A nanobody against a DUF5776 domain-containing protein, one round of mutations at a time

The target is a DUF5776 domain-containing protein from Staphylococcus equorum, and the binder is a nanobody. Residues in both are numbered straight along the chains shown.

Target sequence: MTADKAFVTEINLNKIEGYVSHIPKSVEVIKKCKLYETISFNNDPIKTLKPGMTLDIVDLAFTDKLTPRLKTSDGYYLTANEKFVDIIN

Starting nanobody: QVQLVESGGGLVQAGGTLKLSCAASGSISIILFMAWYRQAPGKQRELVASILINGNIYYADSVKGRFTISKDNAENTLYLRMNSLKPEDTAVYYCKAIIYRSGGAFDYWGQGTQVTVSS

Every structure and every effect on binding described here is computed, not measured: each verdict reflects how well a structure prediction model rates the interface.

Round 1. The template, meaning the best design so far, is the starting nanobody. Briefly: S29->D, in CDR1, and binding?

Prediction: improves it, plainly. In the template, S29 only grazes the target's K5. In the new model, D29 rests against the target's M1 instead. Aspartate is larger than serine, so the likely gain is reach: a side chain long enough to settle on the target's first residues. The mutation is carried forward, and the template now has D29.

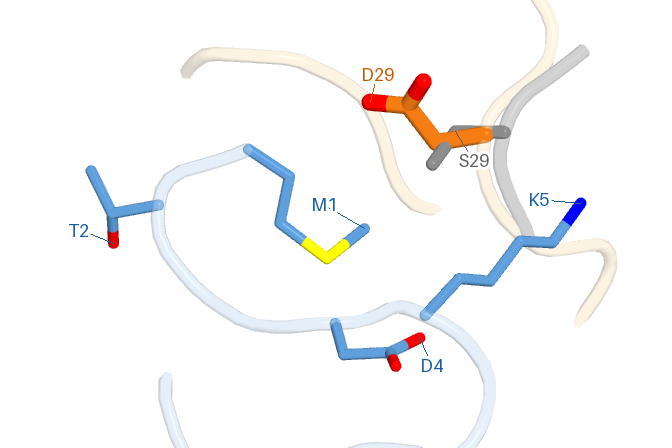
S29->D beside target residues M1, T2, D4 and K5, with the old side chain in gray, the new one in orange and the target's residues in blue. In every panel, a dashed line is a polar contact in that particular model; a bond that most other predictions lack is treated as absent in the text.

Round 2. Would D29->A together with L32->I, both in CDR1, be a step backward for this binder?

Prediction: yes, binding worsens by a wide margin. Before the change, D29 lies against the target's M1, and L32 sits on F62 and L66, two nonpolar target residues. With both mutations in place, the model no longer settles on a reliable way for the two proteins to meet, so there are no new contacts to compare. Alanine is shorter than aspartate and may simply lose its reach to M1. Isoleucine is as nonpolar as leucine but differently shaped, and nothing here separates its share of the damage. The template stays as it is.

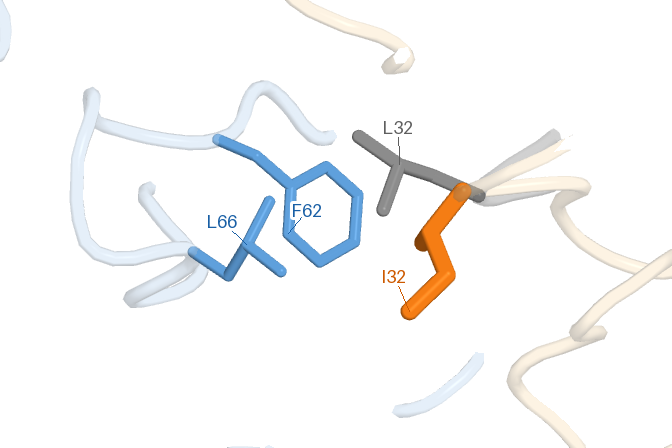
The L32->I mutation beside target residues F62 and L66.

Round 3. Had the designers chosen S50->Q and I53->L in CDR2 along with K96->R in CDR3, would the binder have held onto the target more firmly?

Prediction: no, far less firmly. In the template, S50 lightly touches the target's H22, I53 rests on L13, and K96 forms a salt bridge with D59. The triple mutant has no dependable modelled pose. Two of the swaps look mild on paper, since leucine is still nonpolar and arginine still carries a positive charge. The earlier contacts therefore don't explain so large a drop, and the three mutations can't be told apart. None is kept.

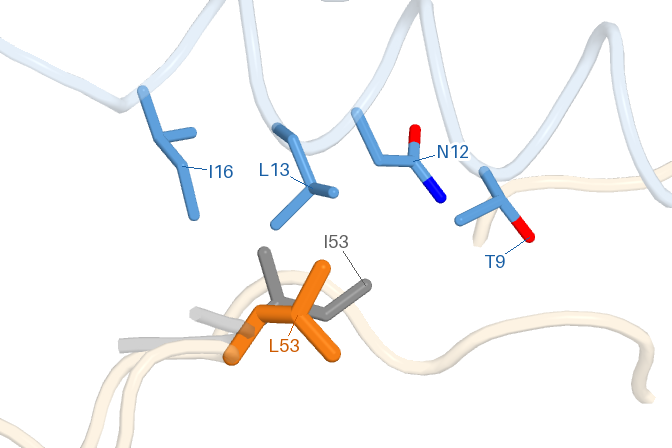
The I53->L mutation beside target residues T9, N12, L13 and I16.

Round 4. Briefly: L52->A, in CDR2, and binding?

Prediction: impairs it, severely. L52 lies across three target residues, I16, S21 and F62. Once it becomes alanine, the modelled complex loses its definition. This is a single mutation, so the predicted loss belongs to it alone. The probable reason is size: alanine is nonpolar too, but it is too small to cover the same nonpolar surface. The template keeps L52.

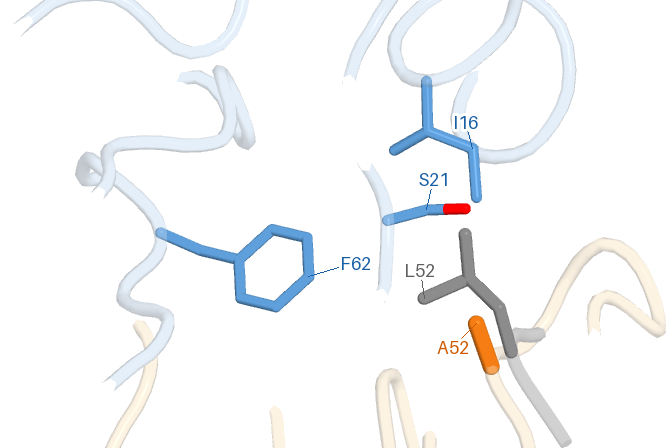
L52->A beside target residues I16, S21 and F62.

Round 5. Would F33->S, in CDR1, be a step backward for this binder?

Prediction: yes, binding worsens greatly. F33 places its aromatic ring against the target's I23. Serine is small and polar, and with it the model finds no trustworthy arrangement of the two chains. Again only one residue has changed, so the loss can be assigned to it. It seems likely that I23 needs a broad nonpolar partner, which serine can't supply. F33 stays in the template.

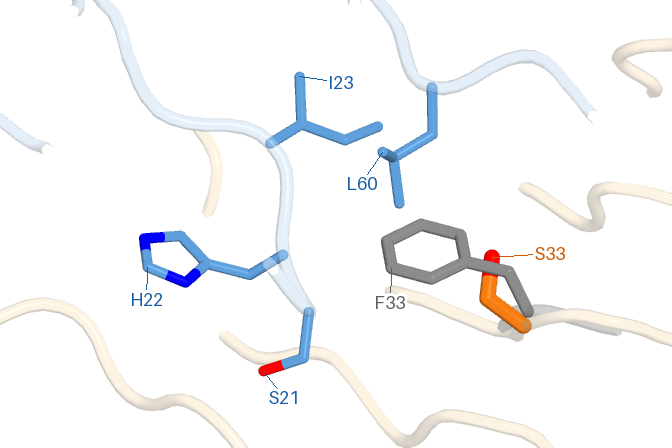
F33->S, with the variant laid onto the earlier design's pose, beside target residues S21, H22, I23 and L60.

Round 6. Had the designers chosen S50->L, in CDR2, would the binder have held onto the target more firmly?

Prediction: no, far less firmly. S50 makes only a faint contact with the target's H22, so it might look like a spot with room for something larger and more nonpolar. Yet with L50 the predicted complex falls apart. The contacts don't explain why such a lightly engaged residue should matter so much. What can be said is that the loss comes from this one mutation. The template keeps S50.

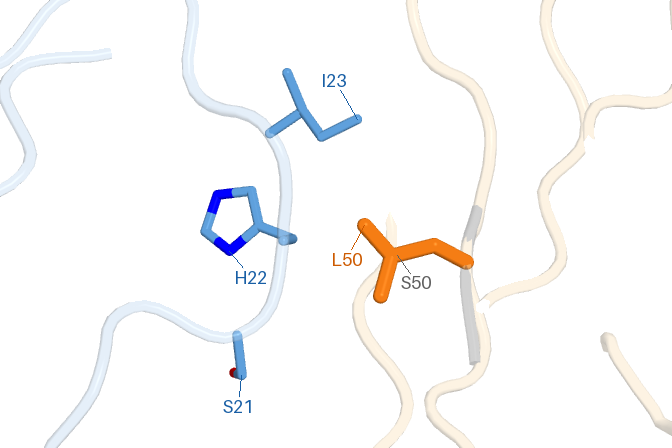
S50->L, with the variant laid onto the earlier design's pose, beside target residues S21, H22 and I23.

Round 7. Briefly: F33->H in CDR1 plus N54->R in CDR2, and binding?

Prediction: impairs it, by a large margin. F33 sits on the target's I23, while N54 lies against L13 and I16. With both residues replaced, no pose can be relied on. Histidine keeps a ring, but a smaller and more polar one, and arginine brings a full charge. A likely problem is that both changes put more polar chemistry next to nonpolar target residues. The pair was tried together, so the blame can't be divided. The template is unchanged.

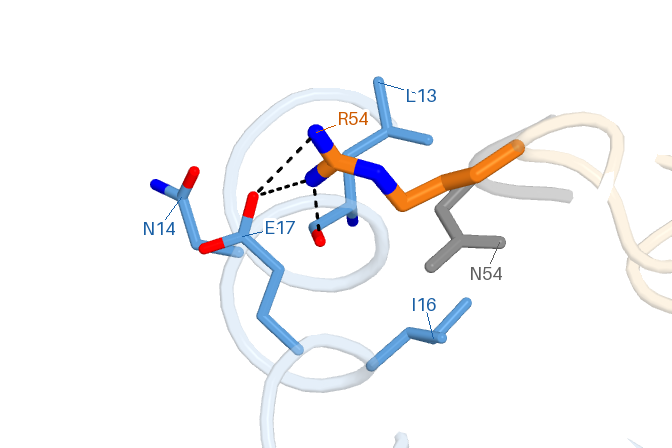
The N54->R mutation beside target residues L13, N14, I16 and E17.

Round 8. Would F33->T in CDR1 combined with L52->V in CDR2 be a step backward for this binder?

Prediction: yes, binding worsens sharply. The template has F33 on the target's I23 and L52 on I16, S21 and F62. The double mutant gives no clear modelled interface. Threonine and valine are both smaller than the residues they replace, so the probable cause is lost coverage of nonpolar surface. Valine is a gentler cut than the alanine of round 4, but because it arrives with F33->T, its own effect remains unknown. Neither mutation is adopted.

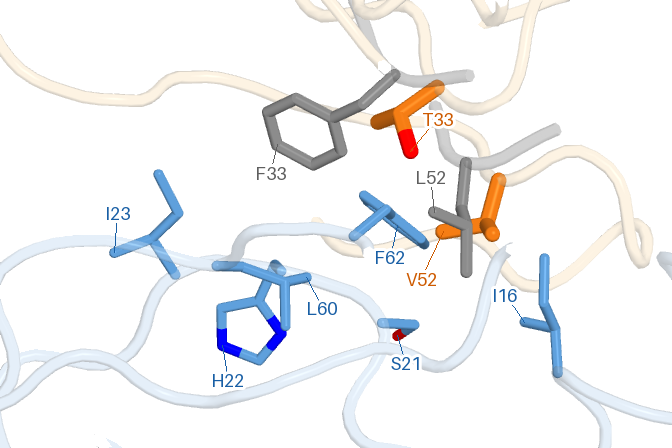
L52->V and F33->T beside target residues I16, S21, H22, I23, L60 and F62.

Round 9. Had the designers chosen S50->G, in CDR2, would the binder have held onto the target more firmly?

Prediction: no, far less firmly. This swap removes the side chain that brushes the target's H22, and the modelled complex becomes unreliable. Leucine, which is larger, fails here as well. Position 50 may therefore need a small side chain that is neither bulky nor absent, although one faint contact is thin evidence for that. S50 remains.

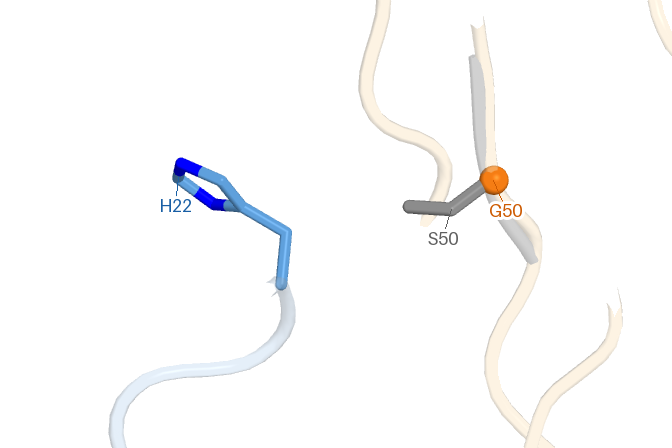
S50->G, with the variant laid onto the earlier design's pose, beside target residue H22.

Round 10. Briefly: D29->M in CDR1 plus A105->S in CDR3, and binding?

Prediction: improves it, plainly. M29 now rests on the target's D4, where D29 had lain against M1. S105 still sits on F62, as A105 did, and its side chain adds a hydrogen bond to the backbone of F62. Elsewhere, Y100 gains contact with the target's F7, while N54 lets go of L13. The new hydrogen bond is a reasonable explanation, since alanine's side chain can't form one, but the two mutations share the credit. Both join the template.

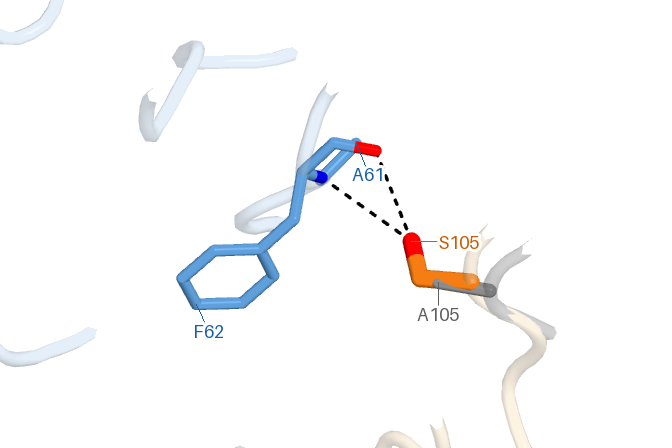
The A105->S mutation beside target residues A61 and F62.

Round 11. Would M29->D in CDR1, N56->Y in CDR2 and D107->T in CDR3, taken together, be a step backward for this binder?

Prediction: no, more like standing still. D29 forms a salt bridge with the target's K5 and also a hydrogen bond to it through its own backbone. Y56 rests on S21, just as N56 did. D107 had placed a negative charge near the target's D59, and T107 replaces that with a hydrogen bond and close packing. F33 gains L60, and the side chain of Y100 bonds to the backbone of D64 but leaves F7. The new polar contacts are probably offset by what is given up, including M29's hold on D4. With no predicted gain, the template stays put.

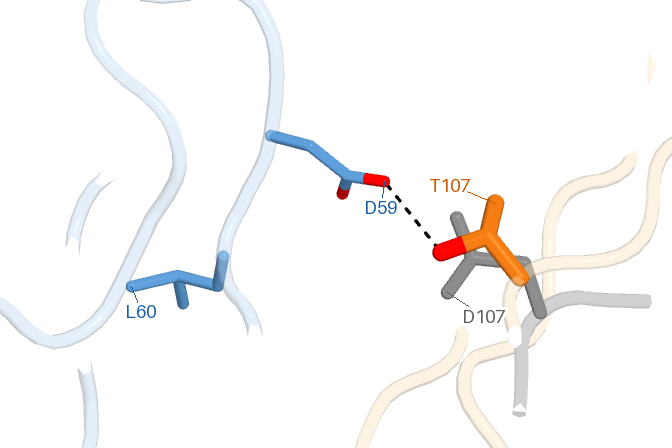
The D107->T mutation beside target residues D59 and L60.

Round 12. Had the designers chosen N54->F and Y58->L in CDR2 with Y100->F in CDR3, would the binder have held onto the target more firmly?

Prediction: no, far less firmly. In the template, N54 rests on the target's I16, Y58 on H22, and Y100 on F7 and L66. The triple mutant has no pose worth reading contacts from. One possible factor is position 58, where leucine has no aromatic ring to set against H22. Y100->F is a small change that keeps the ring, and its effect can't be judged in this company. All three are dropped.

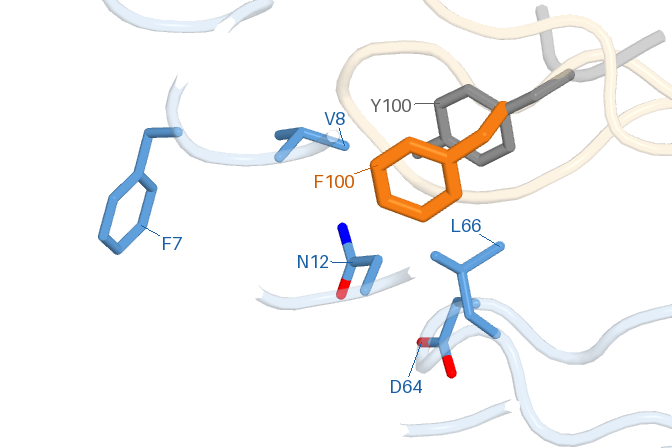
The Y100->F mutation beside target residues F7, V8, N12, D64 and L66.

Round 13. Briefly: Y100->E, in CDR3, and binding?

Prediction: impairs it, though the modelled interface survives. Y100 rests on the target's F7 and L66. E100 loses F7 and does no more than graze L66. F33 picks up L60 and N54 returns to L13, but these gains don't make up the difference. The likely reason is simple: a negatively charged side chain is a poor partner for two nonpolar residues. The template keeps Y100.

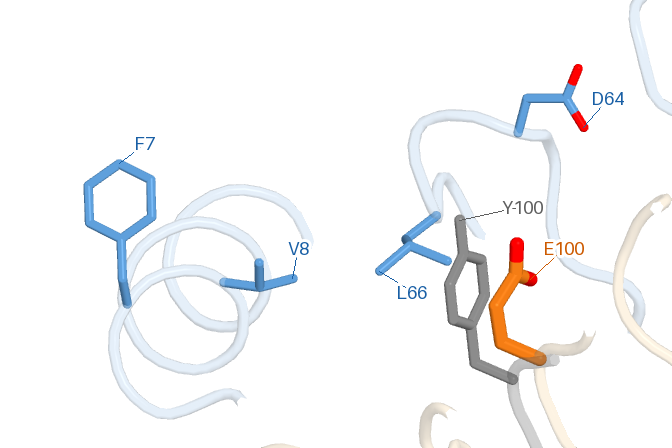
Y100->E beside target residues F7, V8, D64 and L66.

Round 14. Would N56->Y in CDR2 with I99->V and Y100->M in CDR3 be a step backward for this binder?

Prediction: no, a step forward, and a plain one. Y56 rests on the target's S21, as N56 did. Residue 99 has no steady contact with the target either before or after. M100 stays on L66 but gives up F7, and L47, a framework residue, loses H22. Counted this way, the contacts don't account for the improvement. Methionine's flexible, nonpolar side chain may suit L66 well, but the three mutations were never separated. All three enter the template.

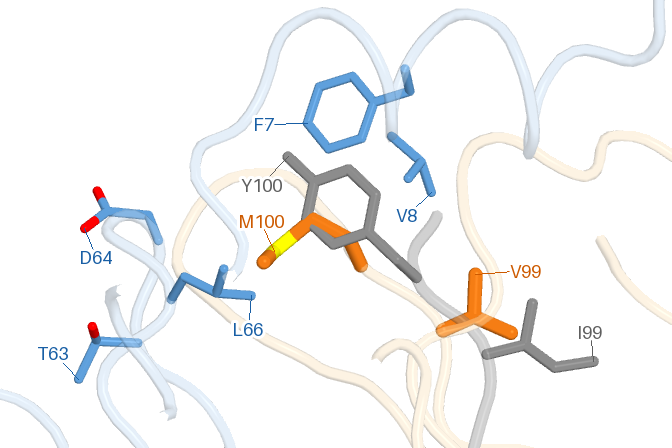
Y100->M and I99->V beside target residues F7, V8, T63, D64 and L66.

Round 15. Had the designers chosen I30->V and F33->G in CDR1 along with G104->P in CDR3, would the binder have held onto the target more firmly?

Prediction: no, far less firmly. V30 moves from the target's F7 to V8 and I11, and P104 settles on I39, where G104 had made only slight contacts. Those look like fair trades. But G33 has no steady contact, where F33 had covered I23 and L60, and L52 loses I16, S21 and F62 altogether. Glycine has no side chain with which to fill the space left by phenylalanine, and that is the likeliest weakness, though the trio was tested as one. The template stands.

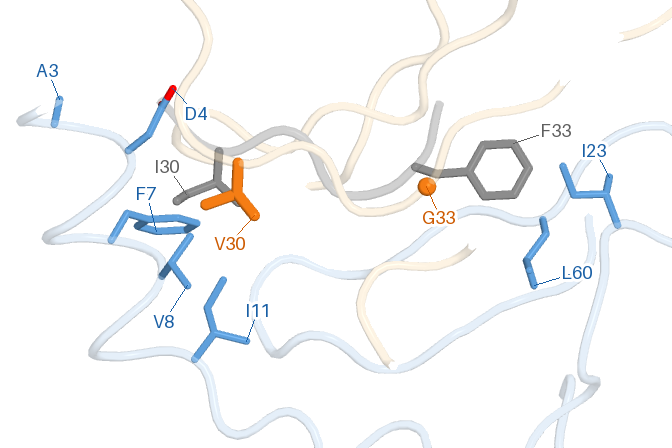
I30->V and F33->G beside target residues A3, D4, F7, V8, I11, I23 and L60.

Round 16. Briefly: I31->M in CDR1 plus S50->R and Y58->R in CDR2, and binding?

Prediction: impairs it, heavily. I31 has no steady contact with the target to lose. S50 lightly touches H22, and Y58 rests on that same residue. With all three changed, the model can't place the nanobody with any assurance. Two long, positively charged side chains now crowd the area around H22, which may be more than it can accommodate. How much each mutation contributes is unknown, and none is kept.

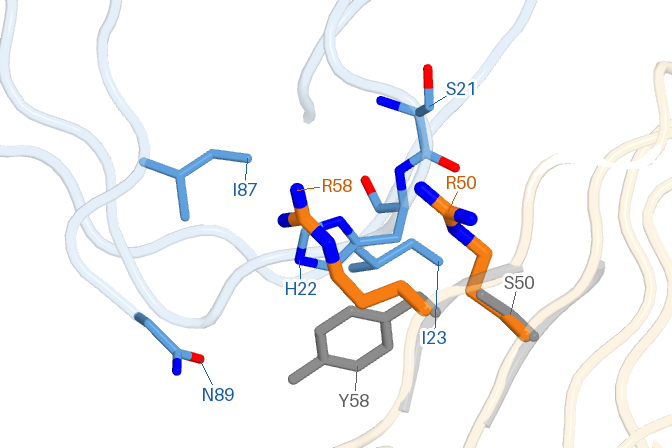
Y58->R and S50->R, with the variant laid onto the earlier design's pose, beside target residues S21, H22, I23, I87 and N89.

Round 17. Would Y58->H, in CDR2, be a step backward for this binder?

Prediction: no, more like standing still. Y58 rests on the target's H22, and H58 does the same. Both side chains are aromatic, which probably explains why one can stand in for the other. With no predicted advantage, the mutation isn't adopted and Y58 remains.

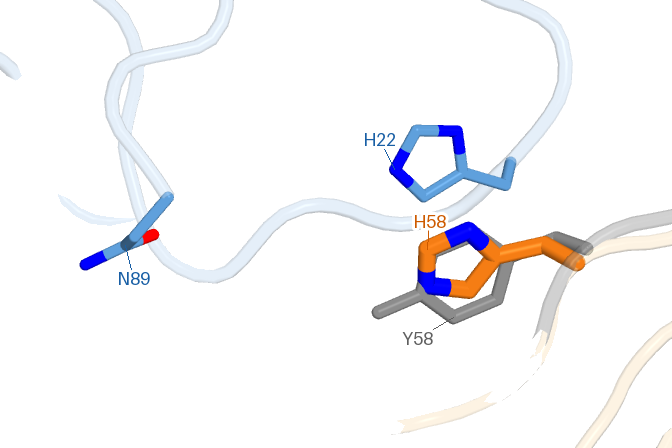
Y58->H beside target residues H22 and N89.

The best design is therefore the template left by round 14. It differs from the starting nanobody at five positions, with M29, Y56, V99, M100 and S105, and is predicted to bind far better than the start.

Final nanobody: QVQLVESGGGLVQAGGTLKLSCAASGSIMIILFMAWYRQAPGKQRELVASILINGYIYYADSVKGRFTISKDNAENTLYLRMNSLKPEDTAVYYCKAIVMRSGGSFDYWGQGTQVTVSS

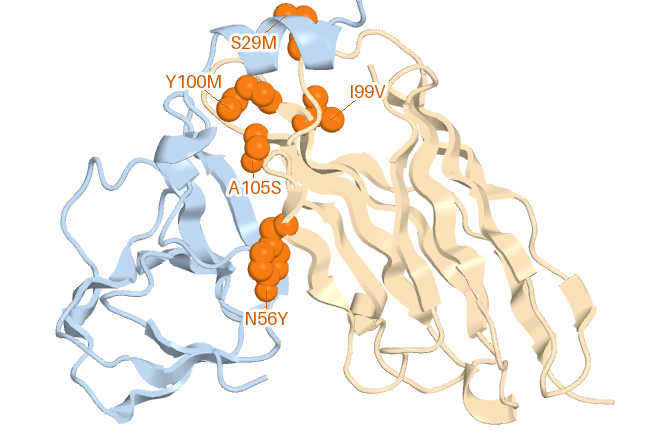
The whole final complex, with the target in pale blue, the binder in pale orange and the side chains that differ from the start shown as orange spheres.

What does this target want from a binder? Above all, the predictions favor large nonpolar side chains at the center. L52 covers the target's I16, S21 and F62, and cutting it to alanine is ruinous on its own. F33 covers I23 and L60, and serine alone is just as damaging there. Histidine, threonine and glycine also fail at 33, though always in company. L32 on F62 and L66, and I53 on L13, fit the same picture, but were changed only within failing groups.

Position 50 favors serine. Leucine and glycine each fail alone, and glutamine and arginine fail in groups, for reasons the contacts don't reveal. Position 58 favors an aromatic ring against H22, with tyrosine and histidine about equal.

At position 100, near L66, tyrosine and methionine both appear in good designs, while the charge of glutamate is predicted to hurt. At 105, serine adds a hydrogen bond to the backbone of F62, and at 29, aspartate alone improves on serine. Methionine at 29 arrived together with S105, so its own value is uncertain.

For charge, K96 pairs with the target's D59 and is worth keeping. D107 sits near that same negative residue, and threonine there forms a hydrogen bond, but it was tried only in a group that came out even. The things to avoid are trimming L52 or F33, disturbing S50, and placing a negative charge at position 100.